# Binding a nuclear transport factor 2 family protein

A tryptophan lay on a strand of the binding site, offering its broad indole ring to a partner. It belonged to the target, a nuclear transport factor 2 family protein from Actinomycetes, which was paired with a helical minibinder of 87 residues. None of these binders was made or tested; structures and outcomes alike were computed.

Target sequence: MTTWTNDEPTRIEHEEVINAYRAHLQAMADGDTDTDTLDDLLDDGFTLTHITGYVQPKAEWLSQMRAGRFDYHHVDEKDVTVSIEGDTARLVGRIITDATVYGAHANWPLRLTMDYAHEGDTWTALRSVATTW

Starting binder: SRLRKLLKSIGVTDEETIKALVKLMEKLIKKMAEKIKERGIKEDNSKEVKKMKEKLKKEAEKHGLSEKTAQNALMLVIGMTFLEVNN

Co-folded model of the target and the binder:
């Protein structure tokens, strides 16, 4: 088949990826009390590359959120773009997050470059790479 | 060094400017990491972050860099402080 599974995604598929991203942002903000929601949104091999270049494994990131070492008090979405090819998507979103990282409280302007995979009827995050803007 | 690479990634390419910023940033990272290790990771460090921001803003102005570049340098200092404390 095919056909309409070609390289031109529908408006619905774009909105599905954006909705997965927004759920991801909300789950980060809720991570002080609930990391299970974020865990479900992330592939088992998910990594977060910090602005320093450090590539943090999923389990380490979630563990440090539970320990209070990454505390995302608020995540403010600025813009987002999505490019979908087949069962994968690349999303680039700019946010400002009011967060405390190892005791340093600041507003972090982050550009998140995220790769998603379509598995069944959901979009699962494979990786996120953060840069500043 | 890692800081040199990171500064280039945020648009700082002049070598004299890179050397000055790396020197200041290394000092700030070490000082902040020592304070965090002494006081604990959940202490409010807002005053220290503000001091670092002002120092980076001043240094950036000396080299004709934008306030946005100074803010990005502050973000790098905080991020590298996390690595320093974690290791």
């Amino acid at each position: 088949m095919t056909t309409w599974t070609n390289d031109e995604p529908t408006r619905i598929e774009h909105e599905e990826v954006i909705n997965a991203y927004r759920a991801h942002l909300q789950a980060m903000a809720d991570g002080d009390t609930d990391t299970d929601t974020l865990d479900d949104l992330l592939d088992d091999g998910f990594t977060l590359t910090h602005i320093t270049g450090y590539v943090q494994p999923k389990a380490e990131w979630l563990s440090q959120m539970r320990a209070g070492r990454f505390d995302y008090h608020h995540v403010d979405e600025k813009d987002v773009t999505v490019s979908i090819e087949g069962d994968t998507a690349r999303l680039v979103g700019r946010i400002i997050t009011d967060a405390t990282v190892y005791g340093a409280h600041a507003n972090w302007p982050l550009r998140l470059t995220m790769d998603y995979a379509h598995e069944g009827d959901t979009w699962t995050a494979l990786r996120s790479v953060a840069t500043t803007w | 060094s890692r800081l040199r690479k990171l500064l280039k990634s945020i648009g700082v390419t002049d070598e004299e400017t890179i050397k000055a910023l790396v020197k200041l940033m290394e000092k700030l990272i070490k000082k902040m990491a020592e304070k965090i290790k002494e006081r604990g990771i959940k202490e409010d460090n807002s005053k220290e972050v503000k001091k670092m921001k002002e120092k980076l803003k001043k240094e950036a102005e000396k080299h004709g860099l934008s306030e946005k570049t100074a803010q990005n340098a502050l973000m790098l200092v905080i991020g590298m402080t996390f690595l320093e404390v974690n290791n």

The tryptophan was W108. The binder laid helix 4 across it, reaching from the target's W133 to its Y102. Each trial below was compared with the parent, meaning the best design up to that point, and every swap was in the binder.

## The W133 edge and the face of helix 4

Trial 1 combined L6E and K68R. L6 had rested against target T52, while K68 lay along target W133 and hydrogen-bonded to its backbone. The thing to know about this pair is that it greatly weakened the predicted interaction. No reliable bound arrangement emerged, so the reason was uncertain, though putting a charge in place of a packed leucine may have been costly.

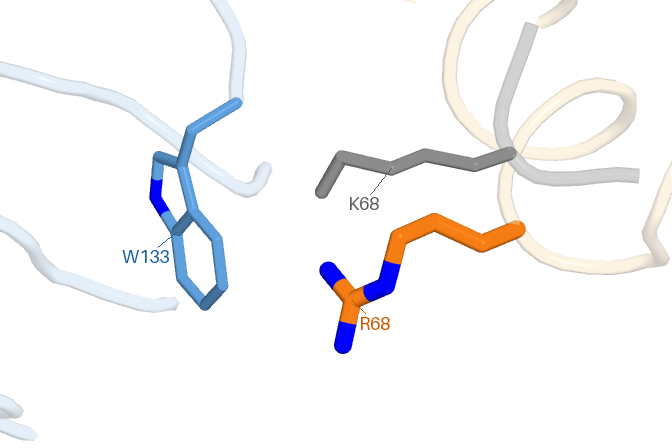
K68R beside target W133, with the old side chain gray, the new one orange and the target blue. Each close-up shows one of several predicted models, with close polar atoms joined by dashes; only those that persist from model to model count as bonds in the text.

Trial 2 made K68M and I78V, changing the lysine at target W133 and an isoleucine that touched target A104 and W108. Once these swaps were made, the modelled interaction was severely undermined, and the binder could not be placed with confidence. Methionine lacks lysine's hydrogen-bond donor and valine is a carbon short of isoleucine, so either could have mattered.

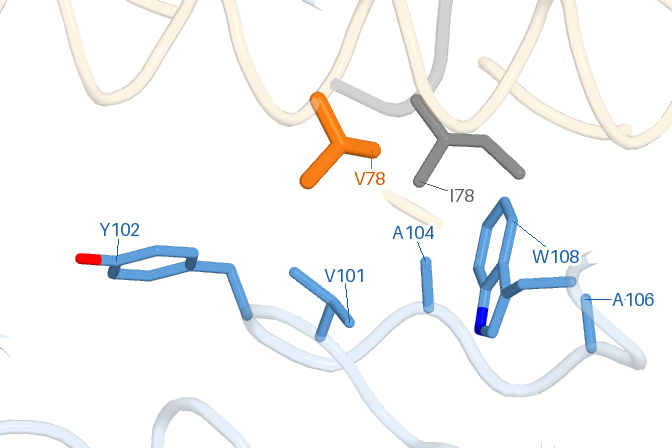
I78V among target V101, Y102, A104 and W108.

Trial 3 paired G79I with F82P. G79 had only grazed target T52 and W108, whereas F82 sat against target F70, V101 and Y102. With both in the sequence, predicted affinity was lower. The new contacts were unresolved, but proline was a plausible culprit, since it removed an aromatic ring and tends to break helices.

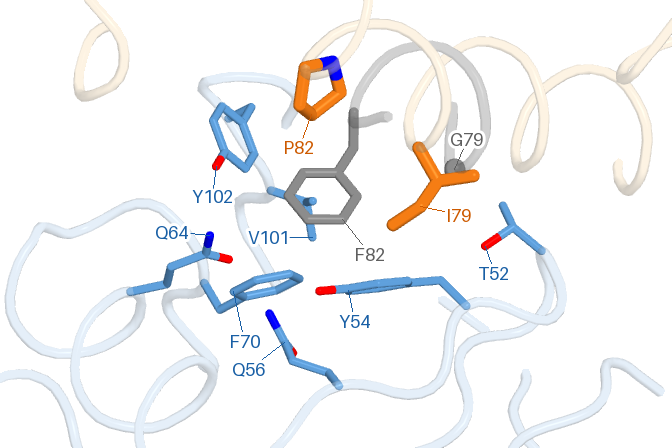
F82P and G79I near target T52, F70, V101 and Y102.

Trial 4 tried V49I, at a helix 3 contact with target A104, and K68F, at target W133. When these were introduced into the parent, computed binding declined sharply, leaving no trustworthy pose. Arginine, methionine and phenylalanine had now all fared badly at position 68. That hinted at a preference for lysine, although each had come with another swap.

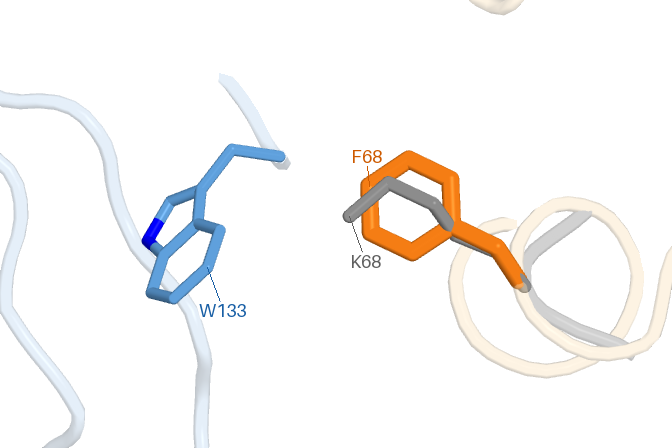
K68F beside target W133, with the variant laid onto the parent's pose.

Trial 5 made I10L and I36Y, whose original residues had brushed target T132 and Y102, respectively. The pair left the predicted interaction about where it was. Y36 settled against target Y102 and binder Q71 gained a hydrogen bond to the backbone of target N107. However, binder F82 lost target F70, and binder N86 lost its hydrogen bond to Y102. Gains and losses may have cancelled, and the starting design remained the parent.

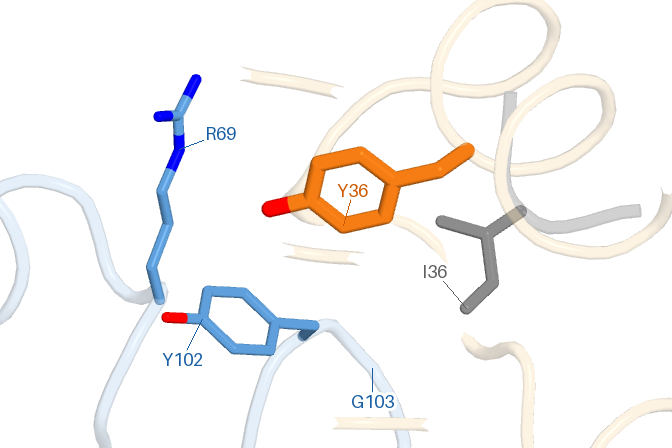
I36Y near target R69, Y102 and G103.

## The target's I51–T52 loop and its neighbours

Trial 6 introduced L76D and M80A where leucine had covered target I51 and methionine target T52. Once they were made, the predicted interaction was badly undermined. No dependable complex was found. A carboxylate is a poor partner for isoleucine and alanine has little reach, so the loop probably lost its nonpolar cover.

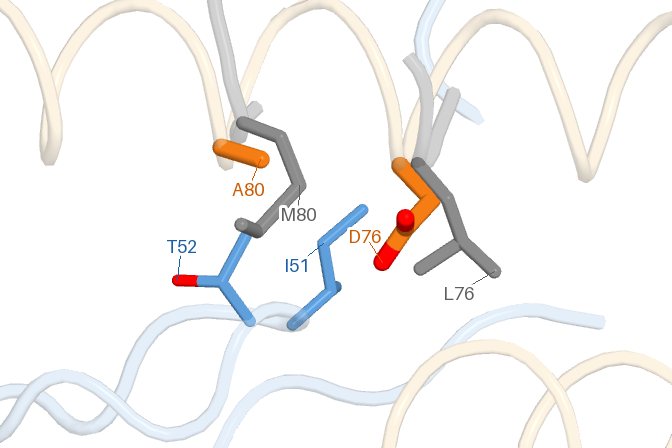
L76D and M80A opposite target I51 and T52.

Trial 7 combined R2K and L6E in helix 1. R2 had hydrogen-bonded to the backbone of target T52, the residue L6 leaned on. With these swaps in the sequence, expected affinity was much lower, and the binder's position was uncertain. Because trial 1 shared L6E, suspicion fell on the glutamate.

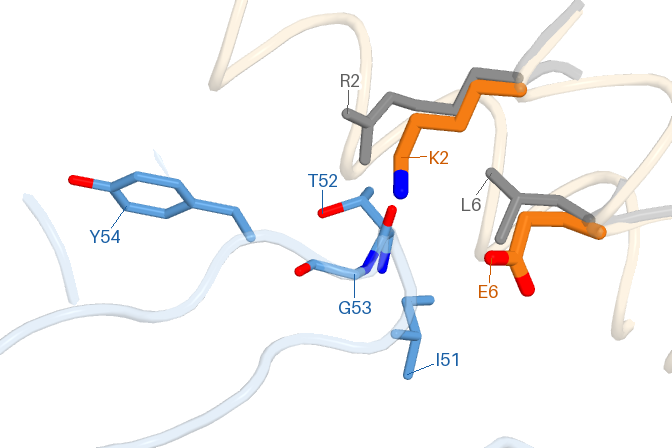
L6E and R2K near target I51, T52 and Y54, with the variant laid onto the parent's pose.

Trial 8 changed that same arginine through R2V and added M75W. M75 had nestled among target I51, W108, P109 and T132. When the pair entered the parent, modelled binding declined. There was no reliable structure to inspect, but a rigid indole may not have fitted where a flexible methionine had.

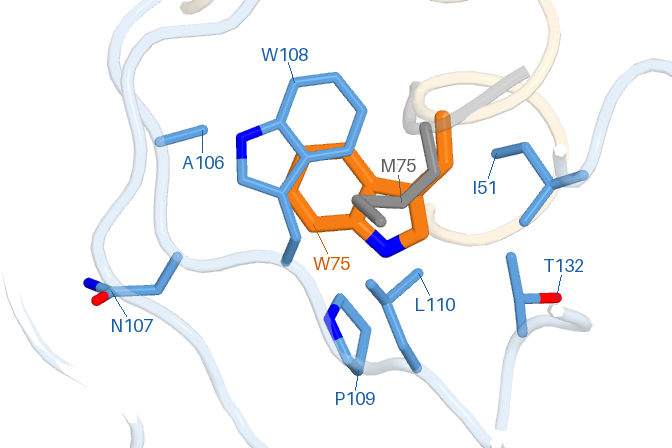
M75W among target I51, W108, P109 and T132.

Trial 9 replaced the same methionine through M75Y, together with L83V at a contact with target T52 and Y54. These swaps greatly weakened the predicted interaction, again without a settled pose. Both aromatic replacements were consistent with limited room at position 75, although shortening L83 could also have contributed.

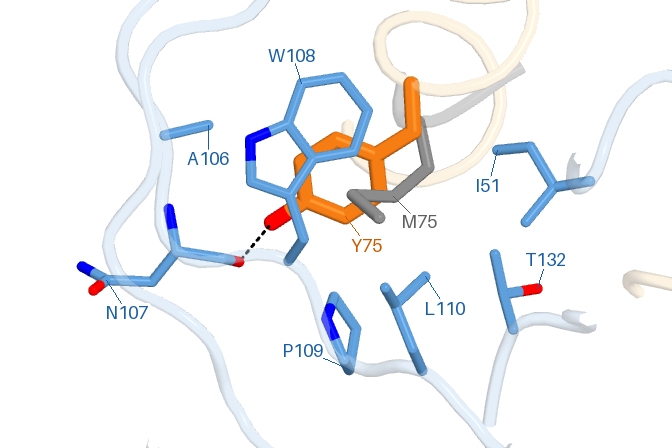
M75Y among target I51, W108, P109 and T132.

Trial 10 paired R2K, at the hydrogen bond to target T52, with G79E, at the glycine that skimmed target T52 and W108. Once both were made, the predicted interaction was strengthened, and this design became the parent. E79 hydrogen-bonded to target H50 and lay against H50, I51, T52 and W108, while binder Q71 bonded to the backbone of target N107.

K2 scarcely reached T52, so the glutamate was the likelier contributor. Its methylenes apparently filled the space above the glycine while its carboxylate found a polar partner. The presence of R2K here also pointed back to L6E as the trouble in trial 7.

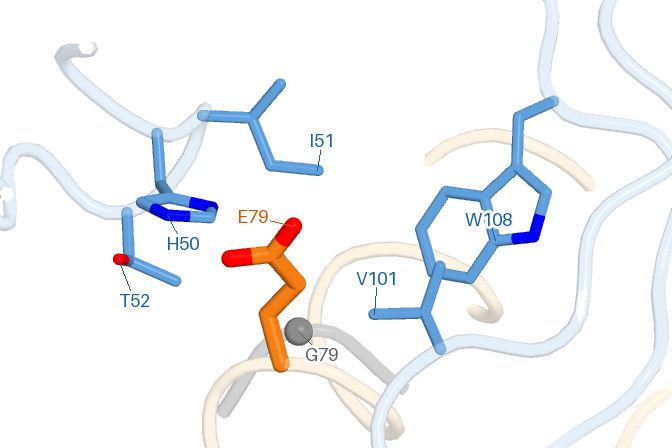
G79E among target H50, I51, T52 and W108.

## The Y102 loop and the surrounding surface

Trial 11 made N45F and F82R. N45 had hydrogen-bonded to the backbone of target G103, and F82 in this parent touched target V101 and Y102. With both in the sequence, predicted affinity was essentially unchanged, and neither was kept. F45 held G103 through a backbone-to-backbone bond, while R82 lay against target H50, F70 and Y102. Arginine's flat guanidinium group may have stood in for the ring.

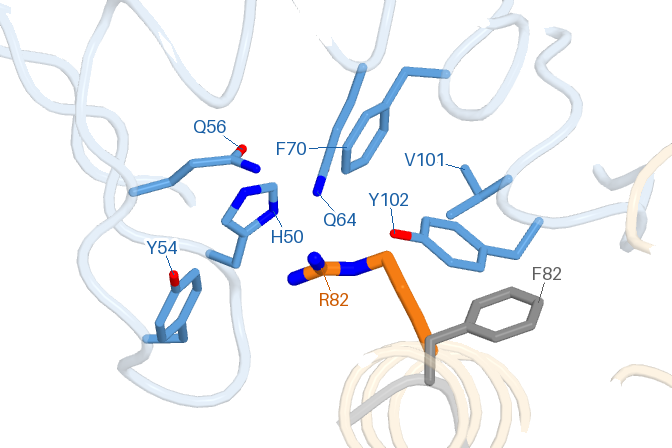
F82R among target H50, Y54, F70 and Y102.

Trial 12 combined Q71Y, at the bond to the backbone of target N107, with I78M, over target A104 and W108. When they were introduced, computed binding declined steeply. Y71 kept the bond and added packing with target N107 and P109, and M78 kept its predecessor's partners. Elsewhere, binder E79 lost target W108 and binder L83 lost target T52. Helix 4 may have shifted, but the contacts did not explain so large a drop.

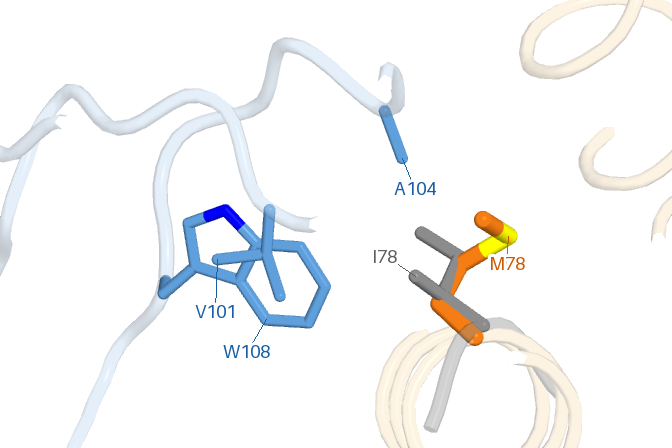
I78M beside target V101, A104 and W108.

Trial 13 made K2E, at a marginal contact with target T52, and F82L, at the ring against target V101 and Y102. Together they weakened the modelled interaction. E2 stayed peripheral, L82 retained only Y102, and binder M75 lost target T132. Leucine perhaps filled this aromatic patch less fully than phenylalanine or arginine, though the charge reversal could not be excluded.

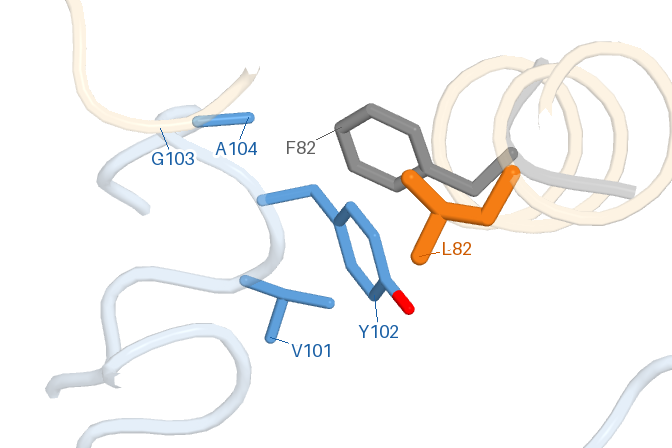
F82L near target V101, Y102, G103 and A104.

Trial 14 introduced L76V and M80F at the residues covering target I51 and T52. Once they were made, the predicted interaction was undermined. F80 still met T52, but V76 hardly reached I51, and binder L6 lost its contact with T52. As in trial 6, thinner coverage of this loop was a likely cause.

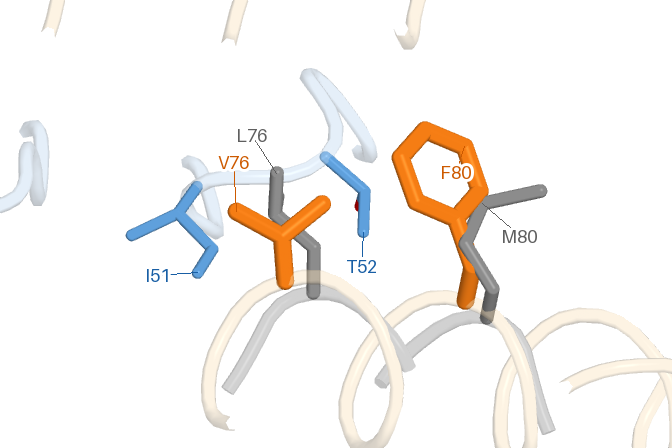
M80F and L76V opposite target I51 and T52.

Trial 15 paired M32R with N86I. M32 had only brushed target A104, and N86 by now only brushed target Y102. With these in the sequence, expected affinity was much higher, and both were carried forward. R32 reached from helix 2 to hydrogen-bond with the backbone of Y102, and I86 rested on target Y54. Binder K2 and V85 also closed onto target T52 and Y102, respectively. Two loose contacts seemed to have found suitable chemistry, a donor for a carbonyl and a hydrocarbon for a ring, though their shares could not be separated.

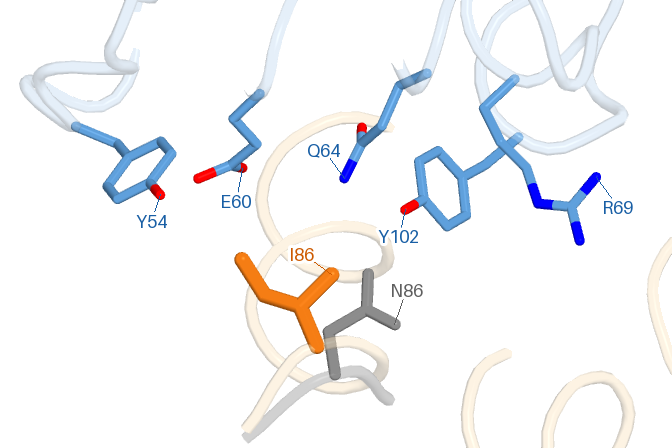
N86I near target Y54, E60, Q64, R69 and Y102.

## From T132 across to the aromatic patch

Trial 16 made N72H and F82W. In the new parent, N72 touched target T132, and F82 sat among target H50, Y54, F70 and Y102. When the swaps were introduced, predicted binding declined heavily, and no convincing pose remained. Tryptophan may have been too bulky for that enclosure, or histidine ill suited to T132.

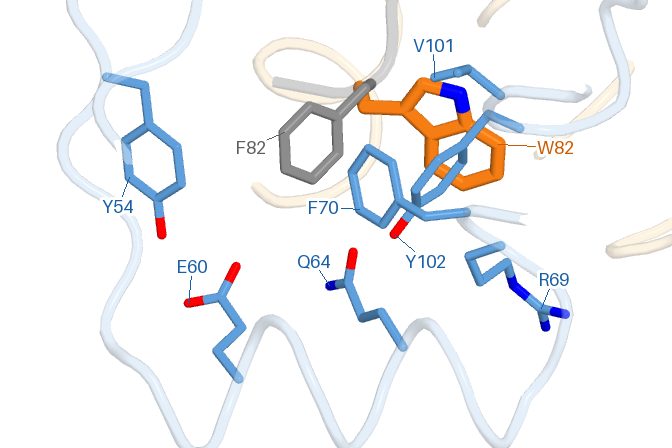
F82W among target Y54, F70, V101 and Y102, with the variant laid onto the parent's pose.

Trial 17 combined N45S and N72D. N45 had both touched target G103 and bonded to its backbone, while N72 leaned on target T132. The thing to know about these swaps is that they strengthened the predicted interaction, giving a new parent. S45 kept the bond to G103, and D72 added a hydrogen bond to T132, although binder Q71 lost its bond to target N107. Aspartate is a good acceptor for a threonine hydroxyl, which may explain the gain, but serine could have shared in it.

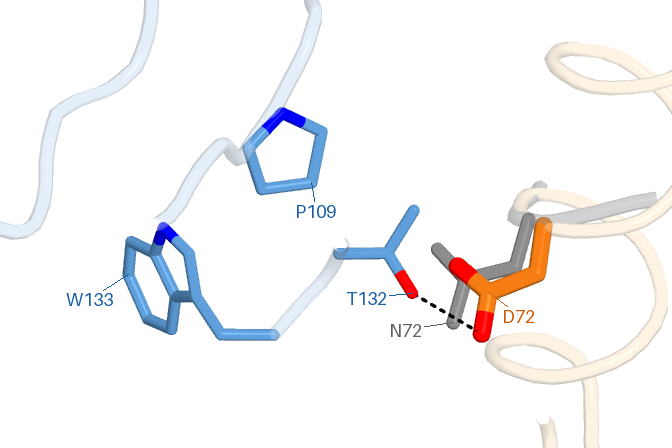
N72D beside target P109, T132 and W133.

Trial 18 made E79V and V85L. E79 had bonded to target H50 and lain against I51, T52 and W108, while V85 touched target Y102. Once both were made, the modelled interaction was undermined, and the parent was retained. The binder sat differently, with V79 on target V101 and W108, and L85 on target I51. The shift suggested that the glutamate had helped fix the helix's position, although V85L was not tested apart.

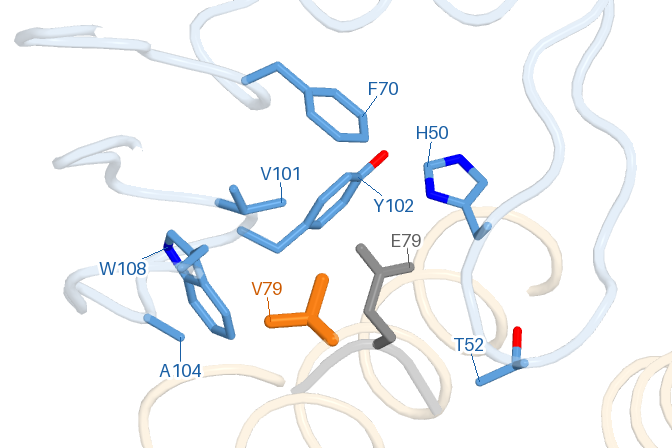
E79V among target H50, T52, V101 and W108.

## The whole interface

The best design came from trial 17 and was predicted to bind far better than the start, with a confidently modelled interface. It carried R2K, M32R, N45S, N72D, G79E and N86I.

Final binder: SKLRKLLKSIGVTDEETIKALVKLMEKLIKKRAEKIKERGIKEDSSKEVKKMKEKLKKEAEKHGLSEKTAQDALMLVIEMTFLEVIN

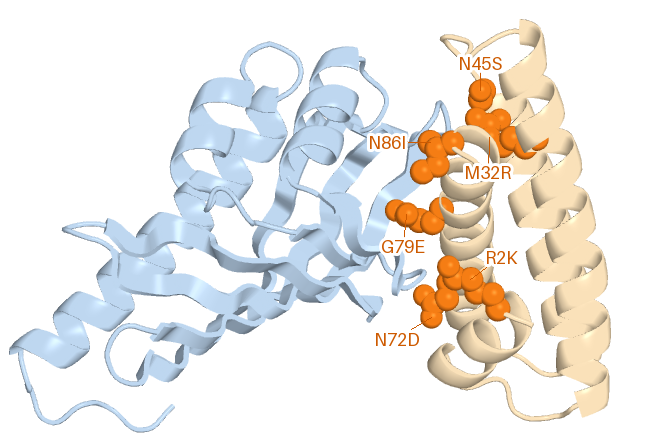
The final complex, with the target pale blue, the binder pale orange and the side chains that differ from the start as orange spheres.

The predictions favored a largely nonpolar face on binder helix 4. M75 and I78 lay over target W108, while L76 and M80, helped by L6 from helix 1, covered target I51 and T52. Binder F82 filled the aromatic patch, flanked by aliphatic side chains: L83 and I86 on target Y54, and V85 on target Y102.

Polar side chains were favored where they had a hydrogen-bond partner. Binder E79 and D72 met target H50 and T132, while binder R32, S45 and K68 met the target backbone at Y102, G103 and W133, respectively.

Because the swaps came in pairs, the warnings about single positions remained inferences. The predictions disfavored acids at binder positions 6 and 76, shorter side chains at 76, 78, 80 and 83, aromatic rings at 75, and proline, leucine or tryptophan at 82. They also argued against giving up the lysine at 68 or the glutamate at 79.